# Mutating a minibinder against a Helicobacter DUF2190 protein

The target was a DUF2190 family protein from Helicobacter, or possibly one domain of it.

Target sequence: MFQDEVRATQALGVAGEPSKAIHSYYNTFAGLASDDNVKFGGFVFSSTDANAKEFEAVGANGGNILGICIKDRAFYGNGVSAAVPKGMPITICNAGNVYIETEKVAKRGQSVEVDTTTGEVTFADAAGANASGWYVVVGNATAAKGVIEISTAKL

Starting 67-residue minibinder: GKYAKYFRYMYENYSPRQYKKYLEAMKRRVDDDPELREKIKEAIEELKKDPESEEFIKELKDILKNH

Backbone model:
């Protein structure tokens, strides 16, 4: 859980939660975490292993961007960490609004850029070579660390 | 551990239909992944410490069967 401080009088969600800020319609599908780098609120990629099955998803050293690993429902209190254990089933969202955590400043309207080798997320004023197809809806403005809301719907 | 916590998360947050669907997917993986099989065994031992987990543990043990 991040800071209680709110921008529009409400706290942001938890990383990996689907958002309801835009009466969301989600497109989701199942996968299996196939490395140790998958986390809730993190991007996941297709496996580059020649023998990979189509449901395998990785958090680093990946091929195509699949979407974001999300929680099916957001509940507080049981101590589930962001990290998904290798081999566990996950839900991948490739359309909708999701909260993610970042250590970088993100501003409304920026393109969410992701490096499929490292899993690193950055933010740019215009979509670049690493564009994920996601955009910042609610940023952290001046905070270098926090939870933001991103969407596949460009503003 | 993280495996026991993740299984509890699934049990608490997925509908019964989704939960069983994910467990069936794991059965297909566990036969080819001895490390995952061992992690599930460790998770079951951890979950036994919580009496509220008894029904859930039965389903996890079913994943470990070779059928």
């Amino acid at each position: 859980m991040f800071q209680d401080e709110v921008r529009a009088t409400q706290a942001l969600g938890v990383a990996g939660e689907p958002s309801k800020a835009i009466h969301s319609y989600y497109n989701t599908f199942a996968g299996l975490a196939s490395d140790d780098n998958v986390k809730f609120g993190g991007f996941v990629f297709s496996s580059t292993d020649a023998n990979a099955k189509e449901f395998e998803a990785v958090g680093a050293n990946g091929g195509n961007i699949l979407g974001i690993c999300i929680k099916d429902r957001a509940f507080y209190g049981n101590g589930v960490s962001a990290a998904v254990p290798k081999g566990m089933p996950i839900t991948i969202c490739n359309a909708g609004n999701v909260y993610i955590e970042t250590e970088k400043v993100a501003k409304r309207g920026q393109s969410v850029e992701v490096d499929t080798t490292t899993g690193e997320v950055t933010f740019a004023d215009a979509a670049g070579a690493n564009a994920s197809g996601w955009y910042v809806v609610v940023g952290n403005a001046t905070a270098a660390k926090g939870v933001i809301e991103i969407s596949t719907a460009k503003l | 551990g993280k495996y026991a916590k993740y299984f509890r998360y699934m049990y608490e947050n997925y509908s019964p239909r989704q939960y069983k669907k994910y467990l069936e997917a794991m059965k297909r993986r566990v036969d080819d992944d001895p490390e995952l099989r061992e992690k599930i065994k460790e998770a079951i031992e951890e979950l036994k410490k919580d009496p509220e987990s008894e029904e859930f543990i039965k389903e996890l043990k079913d994943i470990l069967k070779n059928h």

The site combined strands and loops of the target. A largely nonpolar stretch from Val84 to Pro89 lay alongside Phe40, Ala30 and Leu32, with polar residues such as Glu56, Asp72 and Thr91 around them. The helical binder met it mainly through its first two helices.

Every structure and binding effect below came from a prediction model, and none was measured. Each step mutated the best design so far, called the template, and was compared with it.

## 1. Y3L

The Y3L substitution was predicted to reduce affinity greatly. Tyr3, in the binder's first helix, had rested on target Pro85 and Met88 and hydrogen-bonded to the Lys86 backbone. With leucine, the model could not place the binder reliably. Hydrophobicity alone was apparently insufficient where a broad ring had been.

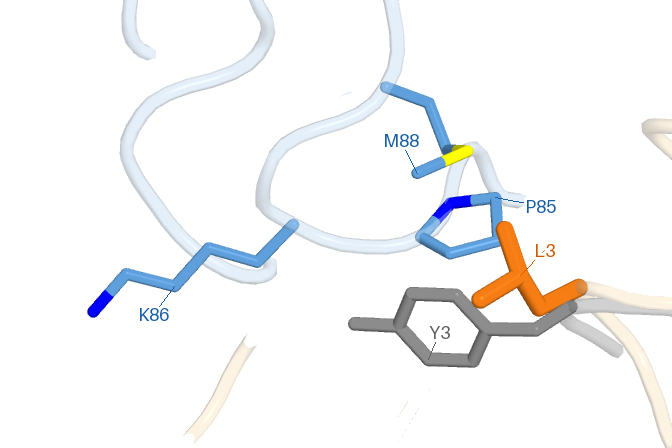
Y3L beside target Pro85, Lys86 and Met88, with the old side chain gray, the new one orange and target residues blue, as in all close-ups. In every panel, a dashed line is a polar contact in that particular model; the text counts only contacts that most of the models share.

## 2. Y22F+R29V

Given Y22F+R29V, predicted binding stayed about level, and the template was unchanged. In the binder's second helix, Phe22 lost tyrosine's hydrogen bond to target Thr91, kept Ala30 and Pro89, and added Gly31 and Phe55. Binder Val29 gave up arginine's salt bridge to target Glu56 but touched Lys86 as well as Leu32. New packing may have offset the lost polar contacts.

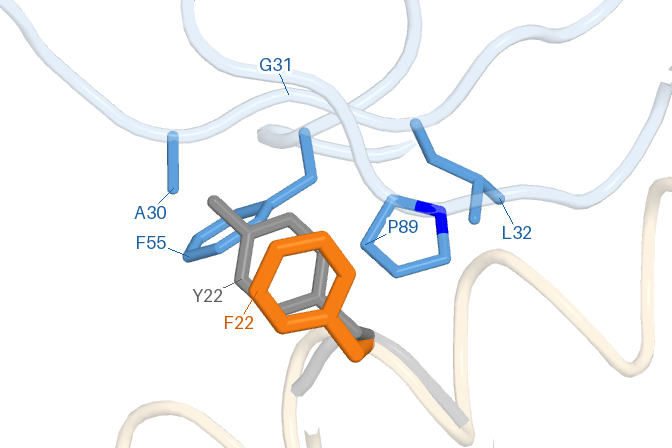
Y22F among target Ala30, Gly31, Leu32, Phe55 and Pro89.

## 3. K5M+Q18E+K21M

Relative to the template, K5M+Q18E+K21M weakened the predicted association, leaving no dependable pose. Binder Lys5 had only grazed target Gly79 and Val80, Gln18 had brushed target Asp72, and Lys21 had no consistent partner. Such sparse contacts did not explain the loss.

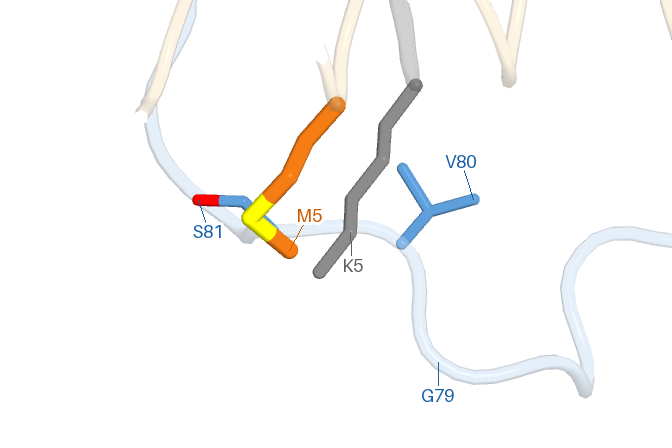
K5M near target Gly79, Val80 and Ser81.

## 4. Y3L+M10D+R29M

The Y3L+M10D+R29M combination sharply reduced expected affinity, and the binding mode became uncertain. Binder Met10 had lain against target Pro89, a poor neighbor for a charged aspartate, and methionine could not replace the salt bridge from binder Arg29 to target Glu56. Y3L was already costly alone, however, so the other mutations could not be judged.

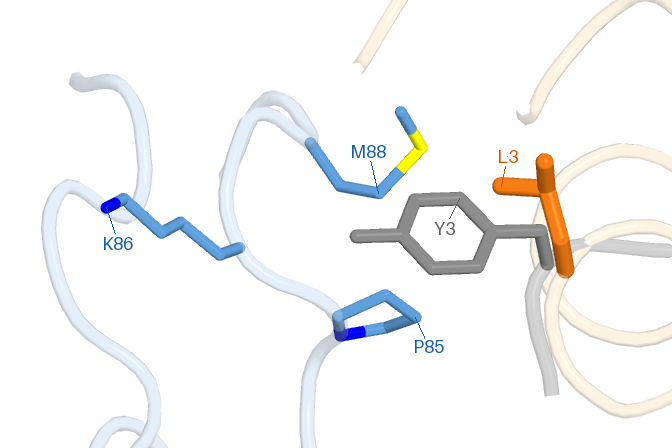
Y3L with target Pro85, Lys86 and Met88.

## 5. Y3F+Y6F

With Y3F+Y6F, modelled binding dropped and no clear pose emerged. Binder Tyr6 had nestled against target Phe40, Val84, Pro85 and Met88. Both rings survived, but not the hydroxyls that could bond to the target backbone at Lys86 and Pro89. One or both probably helped anchor this template.

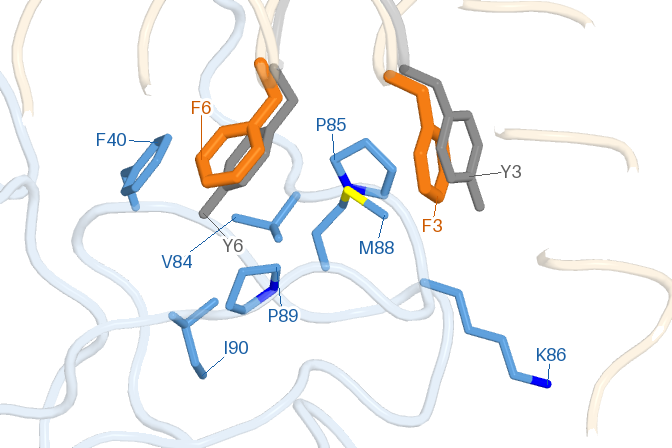
Y3F and Y6F with target Phe40 and the stretch from Val84 to Pro89.

## 6. Y6H

Compared with the template, Y6H weakened the computed association, and the binder's placement was doubtful. Histidine is aromatic but smaller and more polar than tyrosine, so it presumably covered the nonpolar patch around target Phe40, Val84 and Met88 less well.

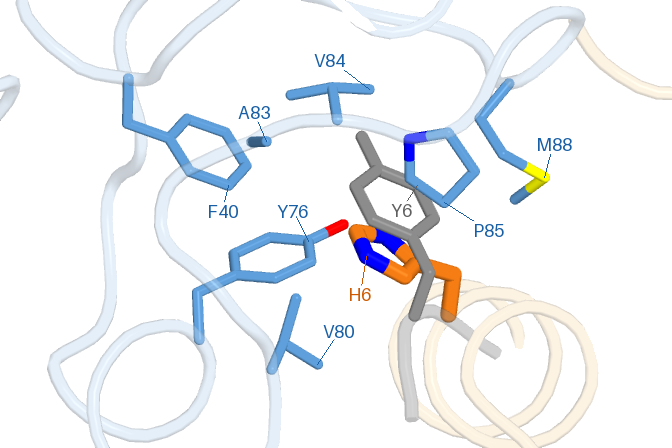
Y6H near target Phe40, Val84, Pro85 and Met88.

## 7. Y3L+E12I

The Y3L+E12I pair was predicted to lower affinity severely, with no trustworthy pose. Isoleucine could not make the hydrogen bond from binder Glu12 to target Asn78, but losing the Tyr3 ring could have accounted for the result by itself.

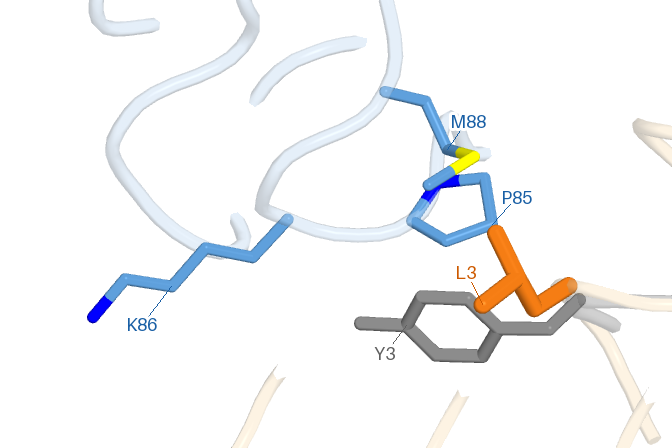
Y3L next to target Pro85, Lys86 and Met88.

## 8. Y3T+N13L

Expected binding fell steeply with Y3T+N13L, and the model settled on no pose. Binder Asn13 had only skimmed target Arg73 and Phe75, making position 3 the likelier cause. Threonine has a hydroxyl, but is much too short to mimic tyrosine across target Pro85 and Met88.

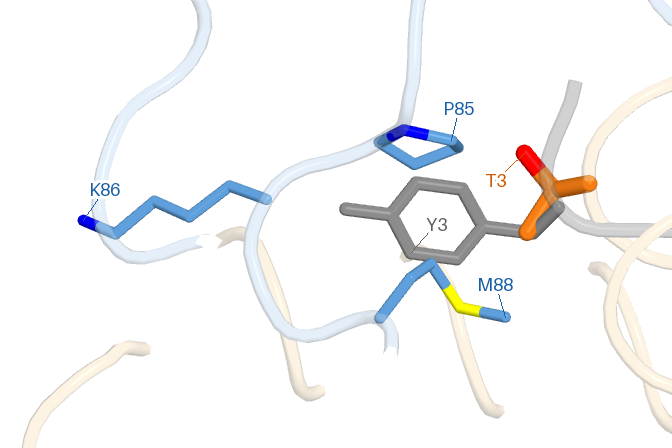
Y3T facing target Pro85, Lys86 and Met88.

## 9. Q18E+R29H

Relative to the template, Q18E+R29H weakened the predicted association and left the pose unresolved. Binder Gln18 had been marginal, whereas Arg29 had touched target Leu32 and paired with Glu56. Histidine, shorter and mostly uncharged, may have lost that salt bridge without compensating packing, though neither mutation was isolated.

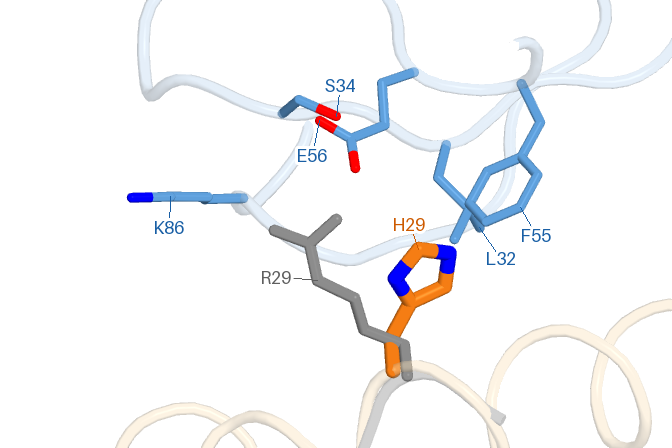
R29H near target Leu32, Ser34, Glu56 and Lys86.

## 10. Q18E+Y22L

The Q18E+Y22L pair enhanced predicted affinity and was carried into the template. Binder Leu22 still packed against target Ala30 and Pro89, without the hydrogen bond to Thr91. Binder Glu18 had no lasting contact, and Tyr9 lost touch with target Lys71. These contacts did not explain the gain, but they showed that position 22 could manage without a ring or hydroxyl.

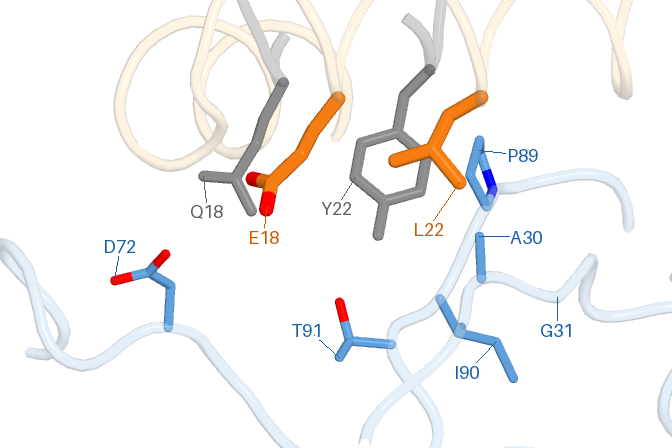
Q18E and Y22L with target Ala30, Asp72, Pro89 and Thr91.

## 11. Y3Q+L22E+M26Q

Given Y3Q+L22E+M26Q, computed binding dropped drastically, and no reliable complex formed. Binder Tyr3, Leu22 and Met26 had together covered target Ala30, Leu32, Pro85, Met88 and Pro89. Polar replacements would shed water to sit on these nonpolar residues and gain little in return, a plausible cause of the loss.

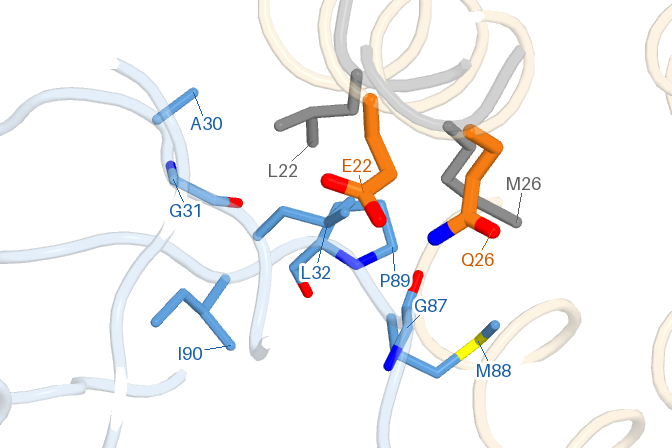
L22E and M26Q near target Ala30, Leu32, Met88 and Pro89.

## 12. Y6E

Against the template, Y6E greatly weakened the modelled association, leaving the binder without a credible position. It replaced the ring lying on target Phe40, Val84, Pro85 and Met88 with a negative charge. Together with Y6H, this suggested that the patch needed a large, mostly nonpolar partner.

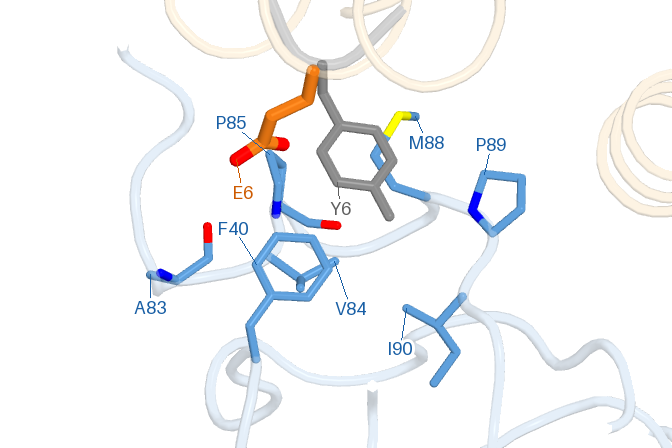
Y6E among target Phe40, Val84, Pro85, Met88 and Pro89.

## 13. M10V+M26D+R28W

The M10V+M26D+R28W combination strongly reduced predicted affinity, and the pose was uncertain. Binder Val10 offered less reach toward target Pro89, Asp26 put a charge where methionine had met target Leu32, Met88 and Pro89, and bulky Trp28 replaced an arginine lying on target Phe55. Burying aspartate was a likely penalty, but any of the three could have contributed.

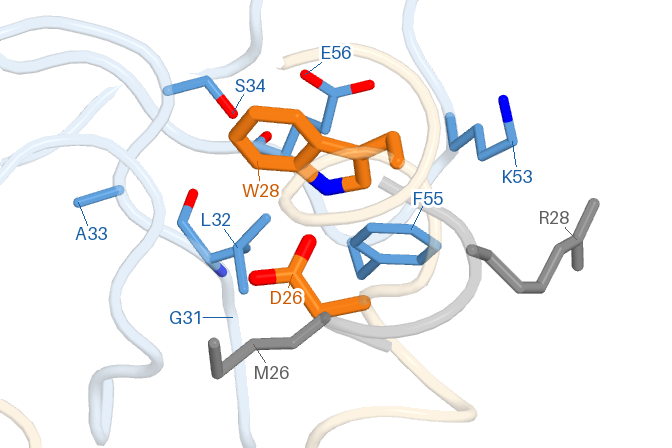
M26D and R28W near target Leu32, Lys53, Phe55 and Glu56.

## 14. L36I

With L36I, expected binding dropped. Ile36, in the binder's third helix, kept leucine's contact with target Gly87 and added Lys86, while binder Asn13 lost contact with target Ala74. The contacts gave no clear explanation, although isoleucine's branching near the backbone generally suits helices less well.

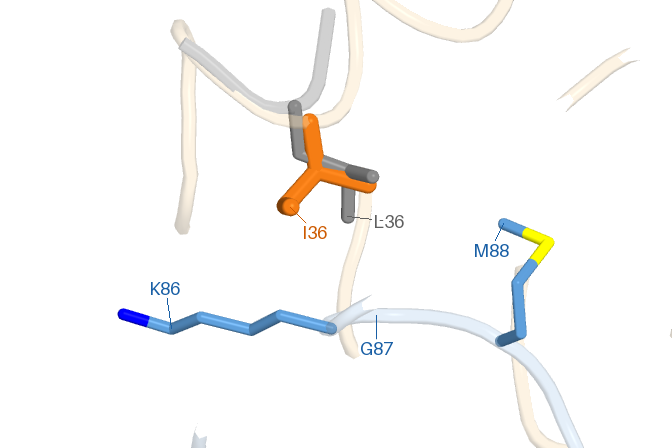
L36I beside target Lys86, Gly87 and Met88.

## 15. Y14F

Relative to the template, Y14F strengthened the predicted association, and it was retained. In the loop after the binder's first helix, Tyr14 had been hydrogen-bonded to target Thr91. Phe14 instead packed against Thr91 and Ala30, and the pose shifted. Binder Lys5 and Tyr6 gained contact with target Phe75, and Tyr6 now packed on Pro89.

Binder Tyr3 and Tyr6 lost their hydrogen bonds to the target backbone, and Tyr9 left target Val80. Removing one hydroxyl apparently allowed a fit whose packing outweighed those losses.

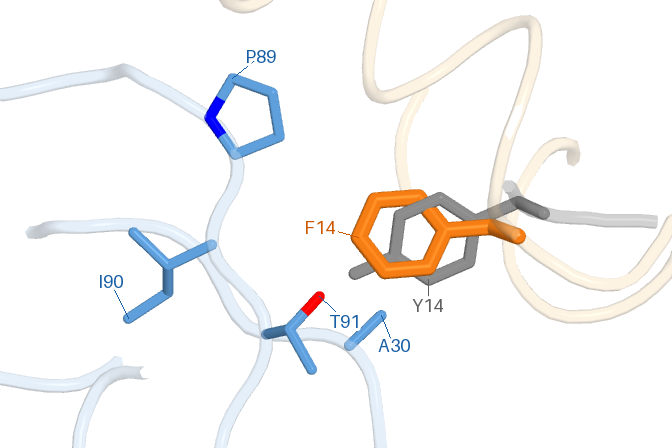
Y14F with target Ala30, Pro89, Ile90 and Thr91.

## 16. K5M+M26L+R29Y

The K5M+M26L+R29Y combination enhanced predicted affinity and joined the template. Binder Met5 kept lysine's contact with target Phe75, a suitable neighbor for an uncharged chain that had been absent when K5M appeared in step 3. Binder Leu26 stayed on target Leu32 and traded Pro89 for Gly87. Binder Arg29 had touched target Leu32 and hydrogen-bonded to Ser34, whereas Tyr29 spread over Leu32, Ser34, Glu56 and Lys86 and hydrogen-bonded to Glu56.

Elsewhere, binder Arg28 gained a salt bridge to target Asp49, while binder Glu18 and Lys39 lost hydrogen bonds to the target backbone. Broader coverage by Tyr29 may have helped, but the credit belonged to the set.

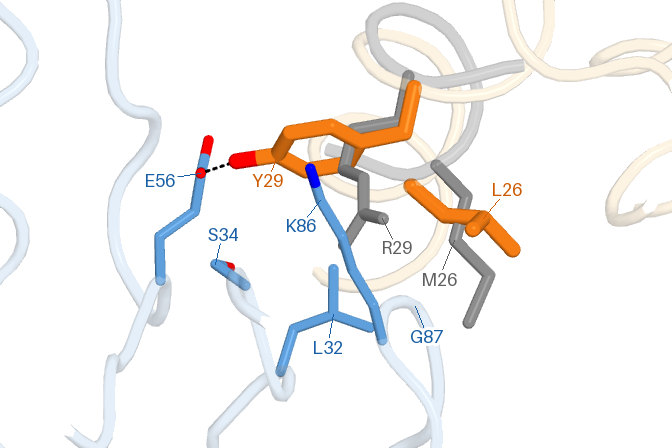
M26L and R29Y with target Leu32, Ser34, Glu56, Lys86 and Gly87.

## 17. K2E+K21M+S53N

Given K2E+K21M+S53N, modelled binding stayed about level, so the template stood. Binder Glu2 rested on target Pro85, which lysine had only grazed. Binder Met21 kept contact with target Phe55 but lost the salt bridge to Glu54, and binder position 53 had no regular partner before or after. The effects may have been small or may have cancelled.

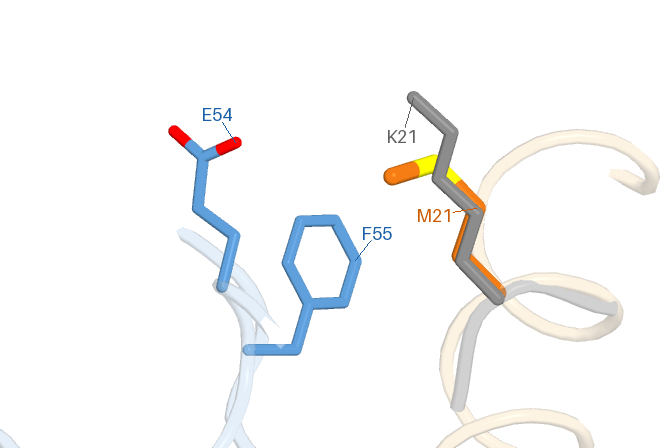
K21M beside target Glu54 and Phe55.

## What the target wanted from a binder

The best design came from step 16 and carried K5M+Y14F+Q18E+Y22L+M26L+R29Y. It was predicted to bind far better than the start, with a confidently modelled interface.

Final sequence: GKYAMYFRYMYENFSPREYKKLLEALKRYVDDDPELREKIKEAIEELKKDPESEEFIKELKDILKNH

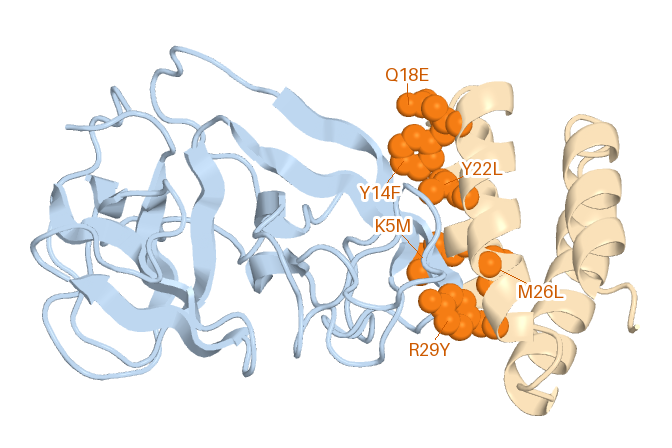
The final complex, with the target pale blue, the binder pale orange and side chains that differ from the start as orange spheres.

The predictions favored large aromatic residues at binder positions 3 and 6, over target Pro85, Met88 and Phe40. Tyrosine was the best tried, though its backbone hydrogen bonds were absent from the final pose. Binder Phe7 and Met10 extended this cover over target Met88 and Pro89, while Met5 and Tyr9 met target Phe75.

Along target Ala30 to Leu32, the models favored nonpolar side chains: phenylalanine at binder position 14 and leucine at 22 and 26, although the leucines were only tested alongside other mutations. At the polar rim, the best design had Tyr29 bonded to target Glu56, Arg28 paired with target Asp49 and Glu56, and Lys21 in a seemingly dispensable bridge to target Glu54.

The predictions argued against smaller or more polar residues at binder positions 3 and 6, against isoleucine at 36 and, less directly, against acidic or polar residues at 10, 22 and 26. Overall, they favored well-fitted nonpolar coverage, even at the cost of individual hydrogen bonds.